The target is a bacterial DNA-binding domain of the excisionase family. Its site is a largely helical surface, with leucines and methionines bordered by charged and polar side chains, and aromatic residues near the end of the chain.

Target sequence: MKRRNFTMKEMQKQPTMMTIREIAGTGLMSEHALRIMLKAGKLPAIFIGKKALINYDKLCEELQALEANVAKQEENDFWN

The binder is a 77-residue miniprotein that meets this site mainly through its third helix.

Starting sequence: DGFVLSIDEEDDRLFDRVTRRLRRKHPRDYRELRRNFEEIKRIFREGGGRLSRAERRHLRLRFLMILMIALAFLEQQ

The predicted pose of the binder on its target:
């Protein structure tokens, strides 16, 4: 029996959609800061009516990409 | 895998570089982000090898979230 191919964690078959309050409950960041980021359009959110749901998996991917981009930018042009 | 599961001196320099202008323009917000960064470092140091891979990943995500917030504040200039 061949094992399924995994990369980091089981491939996400259903996105983990979370409210701002639920994300804050994980300790990732305060609810206040998350709401500021939501209003700035910096969170991967969808809206069902007035309720914002954050795609947590996409957020994690964006954070991973941020790490690579910041490292590349340092290498290319110095933030002085 | 692709995640950095530690916090080291390169991350200190990165935090300082990314937050340098925030420190001048929004010192209260800077202090909040600085406190969060120091807490993350403390948890890594005190936990050491007892931290699971998942816990290390979450701490790294918290650090990256701090950087994203700092950069977003700078874009709002």
């Amino acid at each position: 029996m061949k094992r399924r191919n995994f990369t980091m964690k089981e491939m996400q078959k259903q996105p983990t959609m979370m409210t701002i309050r639920e994300i804050a409950g994980t300790g990732l960041m305060s609810e206040h800061a998350l709401r500021i980021m939501l209003k700035a359009g910096k969170l991967p959110a969808i809206f069902i009516g007035k309720k914002a749901l954050i795609n947590y998996d996409k957020l994690c991917e964006e954070l991973q990409a941020l790490e690579a981009n910041v490292a590349k930018q340092e290498e290319n042009d110095f933030w002085n | 895998d692709g995640f950095v599961l530690s916090i080291d001196e390169e991350d200190d320099r990165l935090f300082d570089r990314v937050t340098r202008r925030l420190r001048r323009k929004h010192p209260r917000d800077y202090r909040e982000l600085r406190r969060n960064f120091e807490e993350i470092k403390r948890i890594f140091r005190e936990g050491g090898g007892r931290l699971s891979r998942a816990e290390r990943r979450h701490l790294r995500l918290r650090f990256l979230m701090i950087l994203m917030i700092a950069l977003a504040f700078l874009e709002q200039q």

All the structures and binding effects here are computed, and none is measured. Each round makes substitutions in the parent sequence, the best binder so far, and is judged against it.

## Round 1: F3H and L64E

Do F3H and L64E favour binding or disfavour it?

Prediction: They strongly disfavour it.

In the parent, loop residue F3 rests on target Q64, and L64 in helix 3 lies against target L63 and E67. The variant cannot be placed reliably on the target. A charge beside the target's leucine is a plausible cause, though this pair cannot separate the two substitutions.

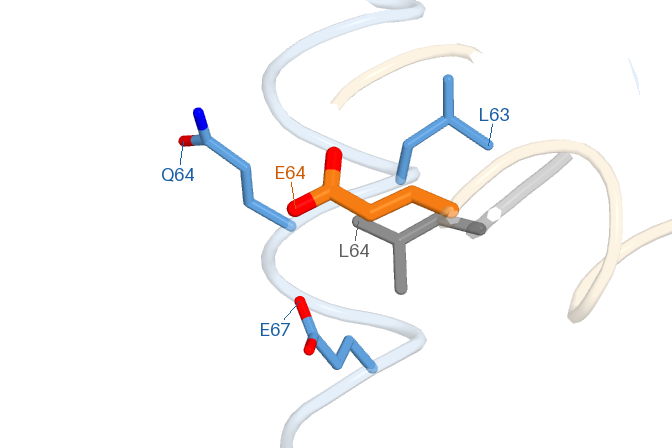
L64E near target L63, Q64 and E67, with the old side chain gray, the new one orange and target residues blue. In every panel, a dashed line is a polar contact in that particular model; the text goes by what most predictions agree on, which may be fewer bonds.

## Round 2: L71K and A72T

So if we introduce L71K and A72T, does binding go down?

Prediction: No, it goes up.

Late in helix 3, L71 grazes target L66, whereas K71 brushes target F78 and W79. T72 keeps the alanine's contact with target M37. Lysine's long chain may suit those rings, but neither substitution can be credited alone. Both enter the parent sequence.

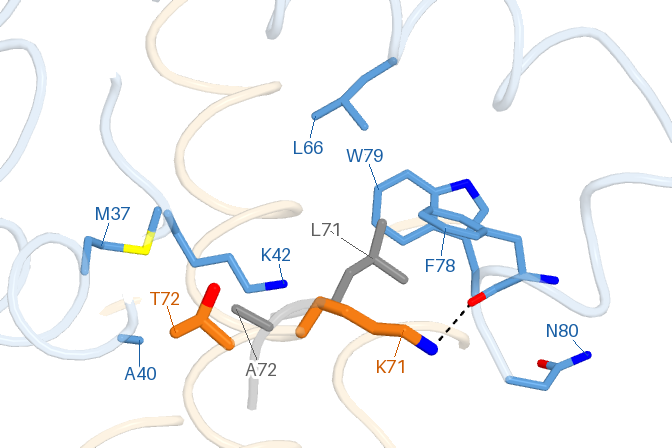
A72T and L71K with target M37, K42, L66, F78 and W79.

## Round 3: F3E

Could F3E weaken the interaction with the target?

Prediction: Unlikely; it should stay similar.

The binder's loop gives up its ring contact with target Q64, while T72 picks up target K42. The ring appears dispensable, which points to L64E as the trouble in round 1. With no gain, F3E is set aside.

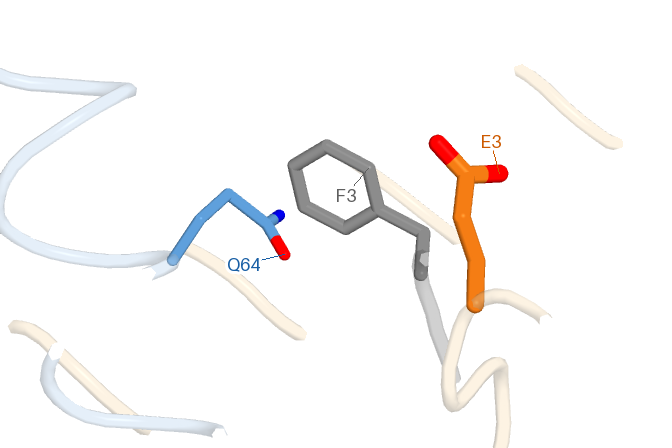
F3E beside target Q64.

## Round 4: L61Y

What does L61Y do to affinity for the target?

Prediction: It leaves it about unchanged.

In helix 3, tyrosine keeps the leucine's contacts with target C60 and L63 and adds a hydrogen bond to target Q64. Binder F73 gains target A33, but binder M68 loses target L63. There seems to be room for a ring but no reward, so L61 stays.

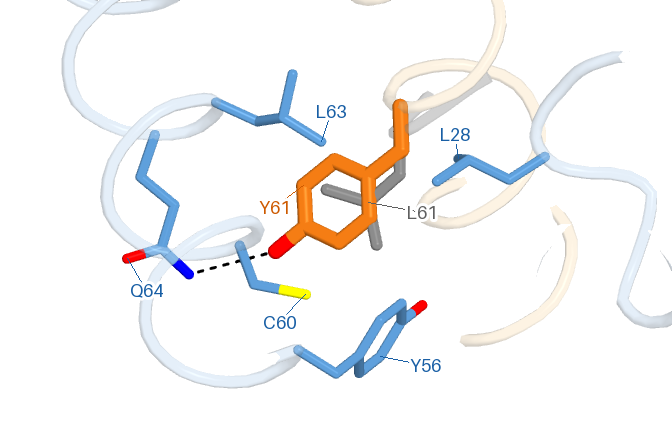
L61Y among target L28, Y56, C60, L63 and Q64.

## Round 5: I66F

Is the interaction likely to be reinforced by I66F?

Prediction: No, it is likely to be badly undermined.

I66 in helix 3 only skims target M29, and phenylalanine settles against it. Yet binder E32 loses its hydrogen bond to target S30. The bulkier ring may disturb its neighbours, so a closer contact need not mean a better design.

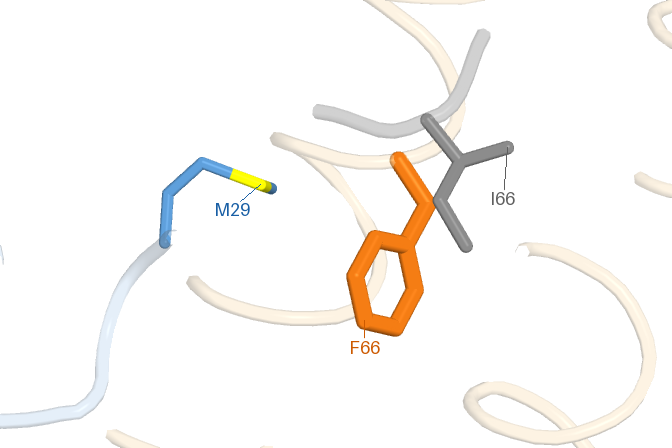
I66F beside target M29.

## Round 6: L61Y and L64D

What's the binding outcome of L61Y with L64D?

Prediction: A large reduction.

The parent's L61 covers target C60 and L63, and its L64 covers target L63 and E67; the variant has no dependable bound arrangement. Since L61Y alone is tolerated, L64D is the likely cause. As in round 1, a carboxylate would face a hydrophobic leucine and a like-charged glutamate.

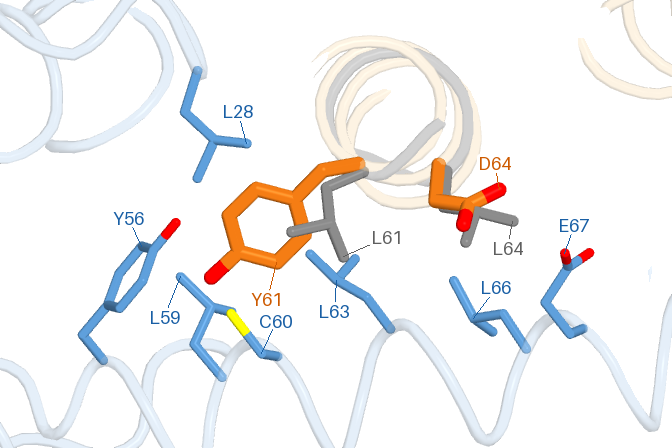
L61Y and L64D laid onto the earlier design's pose, with target C60, L63, L66 and E67.

## Round 7: R21K and H58Y

Do R21K and H58Y favour binding or disfavour it?

Prediction: Neither, it seems.

Position 21 in helix 1 makes no lasting contact either way. In helix 3, H58 hydrogen-bonds to the backbone of target T26, and tyrosine extends that bonding to target G27 and L28. However, binder L61 loses target L63 and binder R62 stops packing against target G27, perhaps cancelling the gain. Neither substitution is kept.

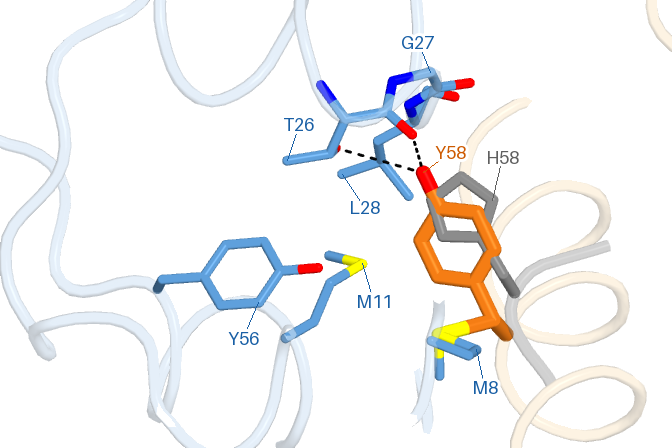
H58Y with target T26, G27 and L28.

## Round 8: R57L and R62A

If we introduce R57L and R62A, does binding go down?

Prediction: Yes, it drops sharply.

Both sit in helix 3. R57 hardly reaches target C60, while leucine lies against target Q64. A62 retains target L28 but loses the arginine's hydrogen bond to the backbone of target G27. The binder shifts, pulling its H58 off target T26 and its L14 off target V70. R62 may be an anchor, though it is not tested alone.

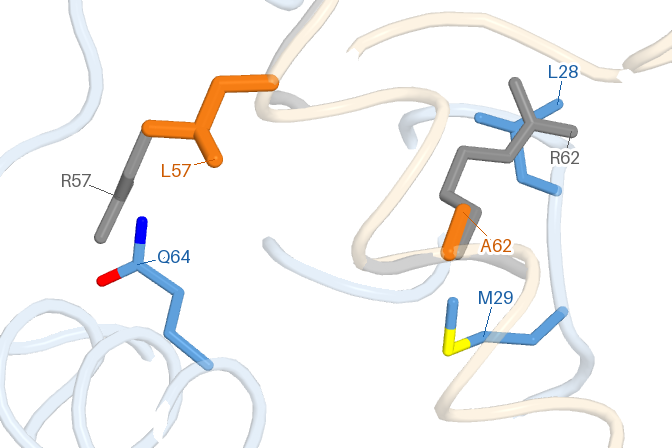
R62A and R57L with target L28, M29 and Q64, the old binder laid onto the new pose.

## Round 9: R21Q and M65L

Could R21Q and M65L weaken the interaction?

Prediction: Yes, they likely weaken it greatly.

Binder position 21 again has no stable partner. M65 in helix 3 reaches target L28, M29, M37 and L63, and the shorter, branched leucine loses the methionines. That lost reach probably explains the result.

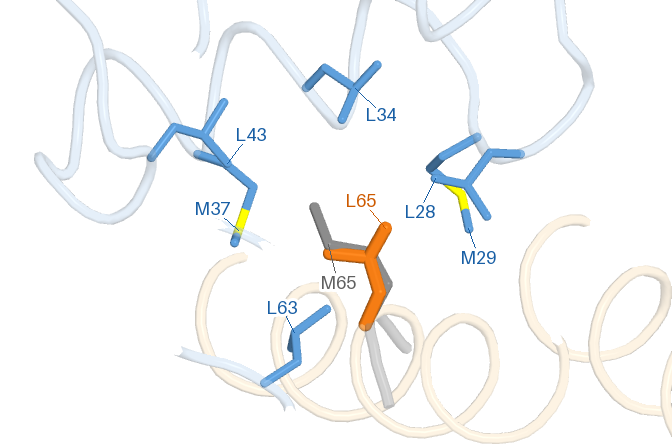
M65L among target L28, M29, M37 and L63.

## Round 10: L14I and M65Y

What do L14I and M65Y do to affinity?

Prediction: They lower it substantially.

In helix 1, I14 keeps target V70 but loses target W79. Y65 retains the methionine's partners and adds target L34, L43 and L59. A rigid ring with a polar tip may crowd this hydrophobic pocket, although L14I could share the blame.

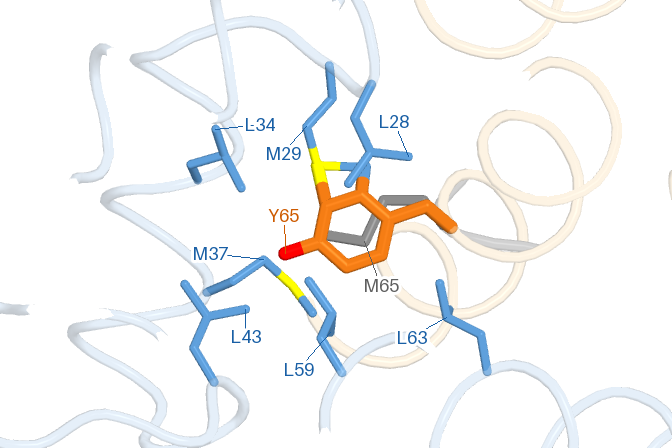
M65Y among target L28, M29, L34, M37, L43, L59 and L63.

## Round 11: M68R

Is the interaction likely to be reinforced by M68R?

Prediction: Yes, likely reinforced.

M68 in helix 3 touches target M37, L63 and L66. Arginine still lies along target M37 and L63, and adds a salt bridge with target E62 and a hydrogen bond to the backbone of target K42. Its stem apparently serves the hydrophobic surface while its tip satisfies the polar rim. M68R joins the parent sequence.

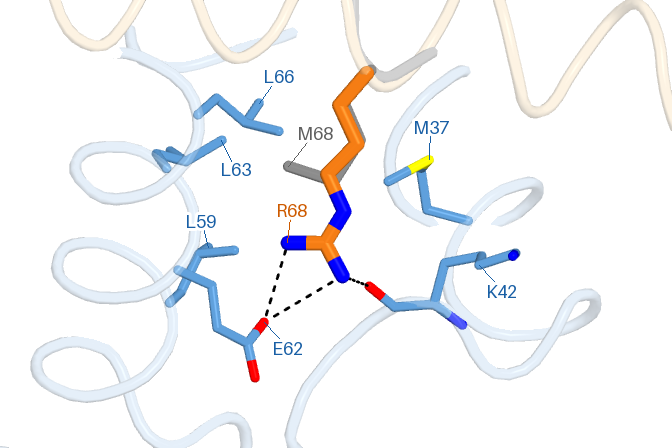
M68R with target M37, K42, E62, L63 and L66.

## Round 12: R60K and I66Y

What's the binding outcome of R60K with I66Y?

Prediction: A large reduction.

In helix 3, K60 preserves the salt bridge with target E67, and Y66 presses on target M29, which isoleucine only skims. Binder V4, R17 and L64 lose contacts with target E67, Q73 and L66, respectively. Round 5 makes the ring the likelier cause, without clearing R60K.

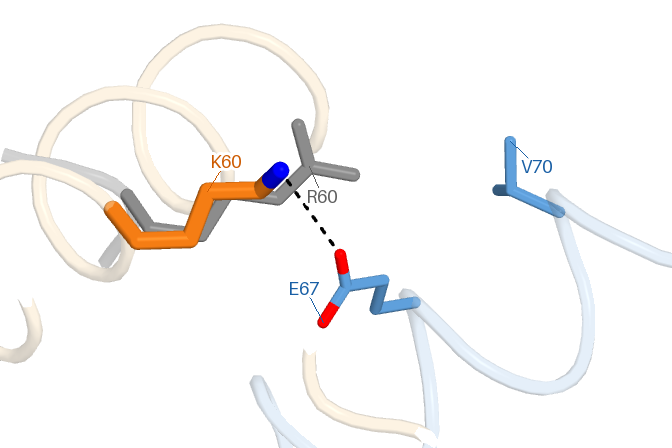
R60K with target E67 and V70.

## Round 13: R57Q

Does R57Q favour binding or disfavour it?

Prediction: It disfavours it.

Either side chain at this helix 3 position only brushes target Q64. Binder L64 loses target L66, but the local contacts do not explain the decline.

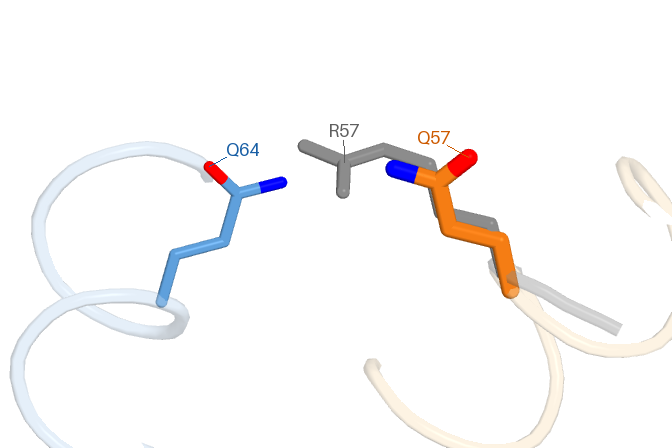
R57Q beside target Q64.

## Round 14: E32D and I69L

So with E32D and I69L, does binding go down?

Prediction: No, it holds about steady.

In helix 2, the shorter D32 loses the hydrogen bond to target S30. In helix 3, L69 keeps target M29 and M37 but drops target A33. Changes elsewhere run both ways: binder V4 gains a backbone hydrogen bond to target E67, while binder R68 loses its bond to target K42. The parent sequence stands.

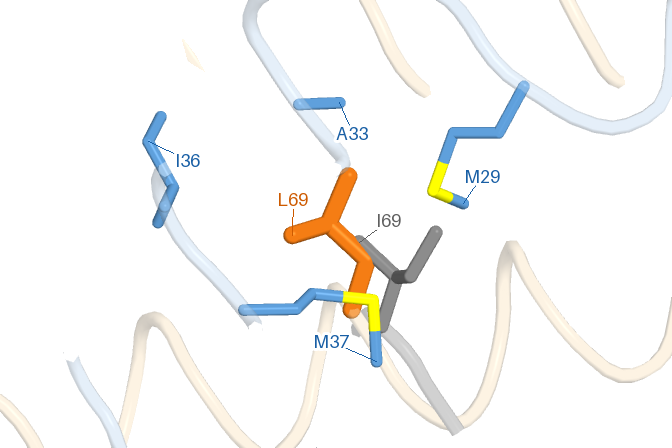
I69L among target M29, A33, I36 and M37.

## Round 15: V18T

Could V18T weaken the interaction?

Prediction: Yes, it likely weakens it.

V18 in helix 1 rests against target W79. Threonine, similar in size but polar, makes no lasting contact, and binder L14 and L67 lose that tryptophan too. The hydroxyl seems to disrupt a small hydrophobic cradle.

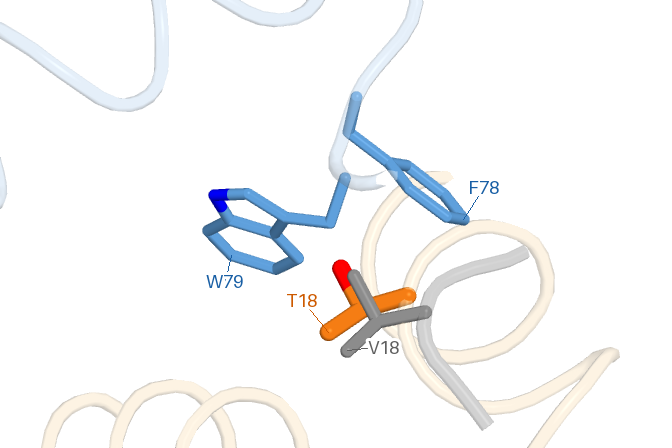
V18T with target F78 and W79.

## Round 16: I69V and F73I

What do I69V and F73I do to affinity?

Prediction: They raise it.

Both helix 3 side chains shrink yet keep their partners: target M29, A33 and M37 for V69, and target I36 for I73. Binder D29 gains a hydrogen bond to target H32, and binder R17 now bonds to target N80 and to the backbone of target Q73 in place of its side chain. Less bulk may let the binder seat better. The pair is carried forward together.

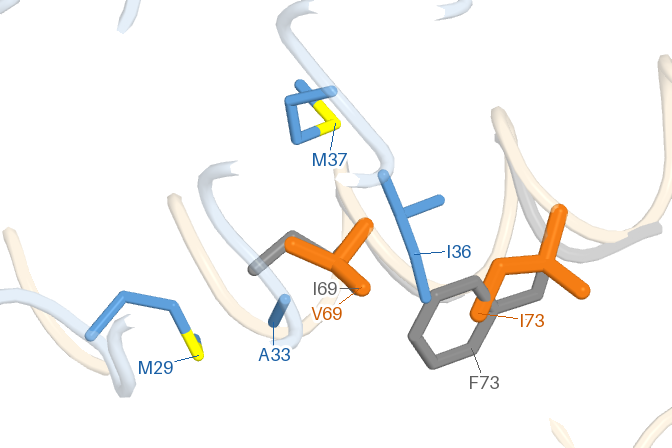
I69V and F73I with target M29, A33, I36 and M37.

## Round 17: R21K and N36Y

Is the interaction likely to be reinforced by R21K and N36Y?

Prediction: No, likely left much as it is.

K21 gives up a glancing contact with target N80. In helix 2, N36 hardly meets target M29, whereas tyrosine lies on target M29 and S30 and hydrogen-bonds to the latter's backbone. Perhaps offsetting this, binder H58 loses its bond to target T26 and binder T72 leaves target K42. Neither substitution is kept.

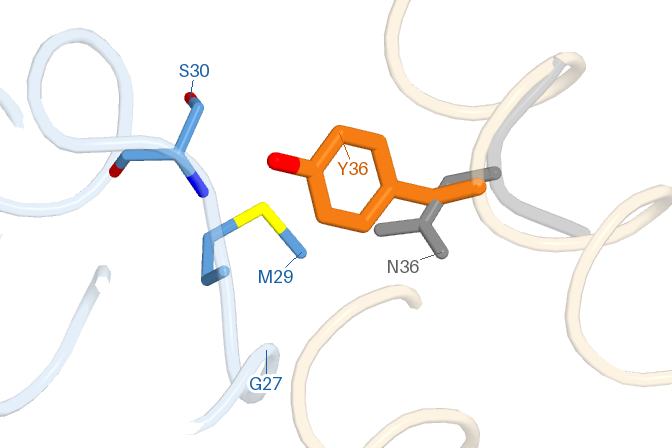
N36Y with target G27, M29 and S30.

## What the target wants

The best design comes from round 16 and carries M68R, I69V, L71K, A72T and F73I. It is predicted to bind far better than the start, with a confidently modelled interface.

Final sequence: DGFVLSIDEEDDRLFDRVTRRLRRKHPRDYRELRRNFEEIKRIFREGGGRLSRAERRHLRLRFLMILRVAKTILEQQ

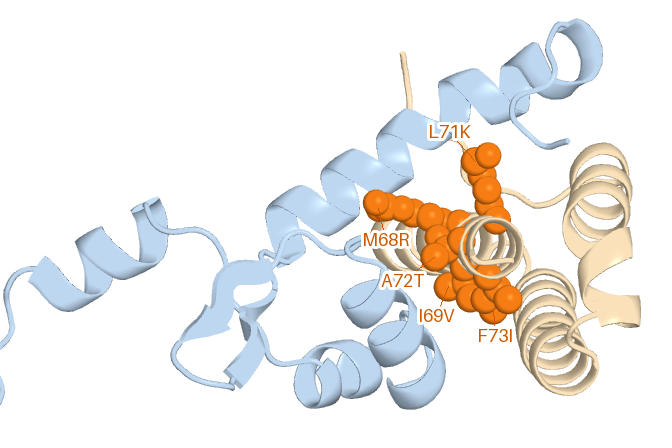
The final complex, with the target pale blue, the binder pale orange and side chains that differ from the start as orange spheres.

The predictions favour a hydrophobic centre on binder helix 3, with leucine at 64 against target L63 and flexible methionine at 65 among target L28, M29, M37 and L63. They favour arginine at 68, reaching across that surface to target E62 and K42. Compact V69 and I73 are favoured as a pair, as are K71 and T72.

Around this centre, the favoured design holds target W79 with nonpolar L14, V18 and L67. Its H58 and R62 bond to the target's loop backbone, and its R60 and E75 form salt bridges with target E67 and K42.

In the binder, the predictions argue against acids at 64, aromatic rings at 66, threonine at 18, giving up arginine at 57, and probably replacing R62 or M65. Extra hydrogen bonds from tyrosines at 36, 58 or 61 bring no clear predicted gain, so a new contact is best judged together with what is lost around it.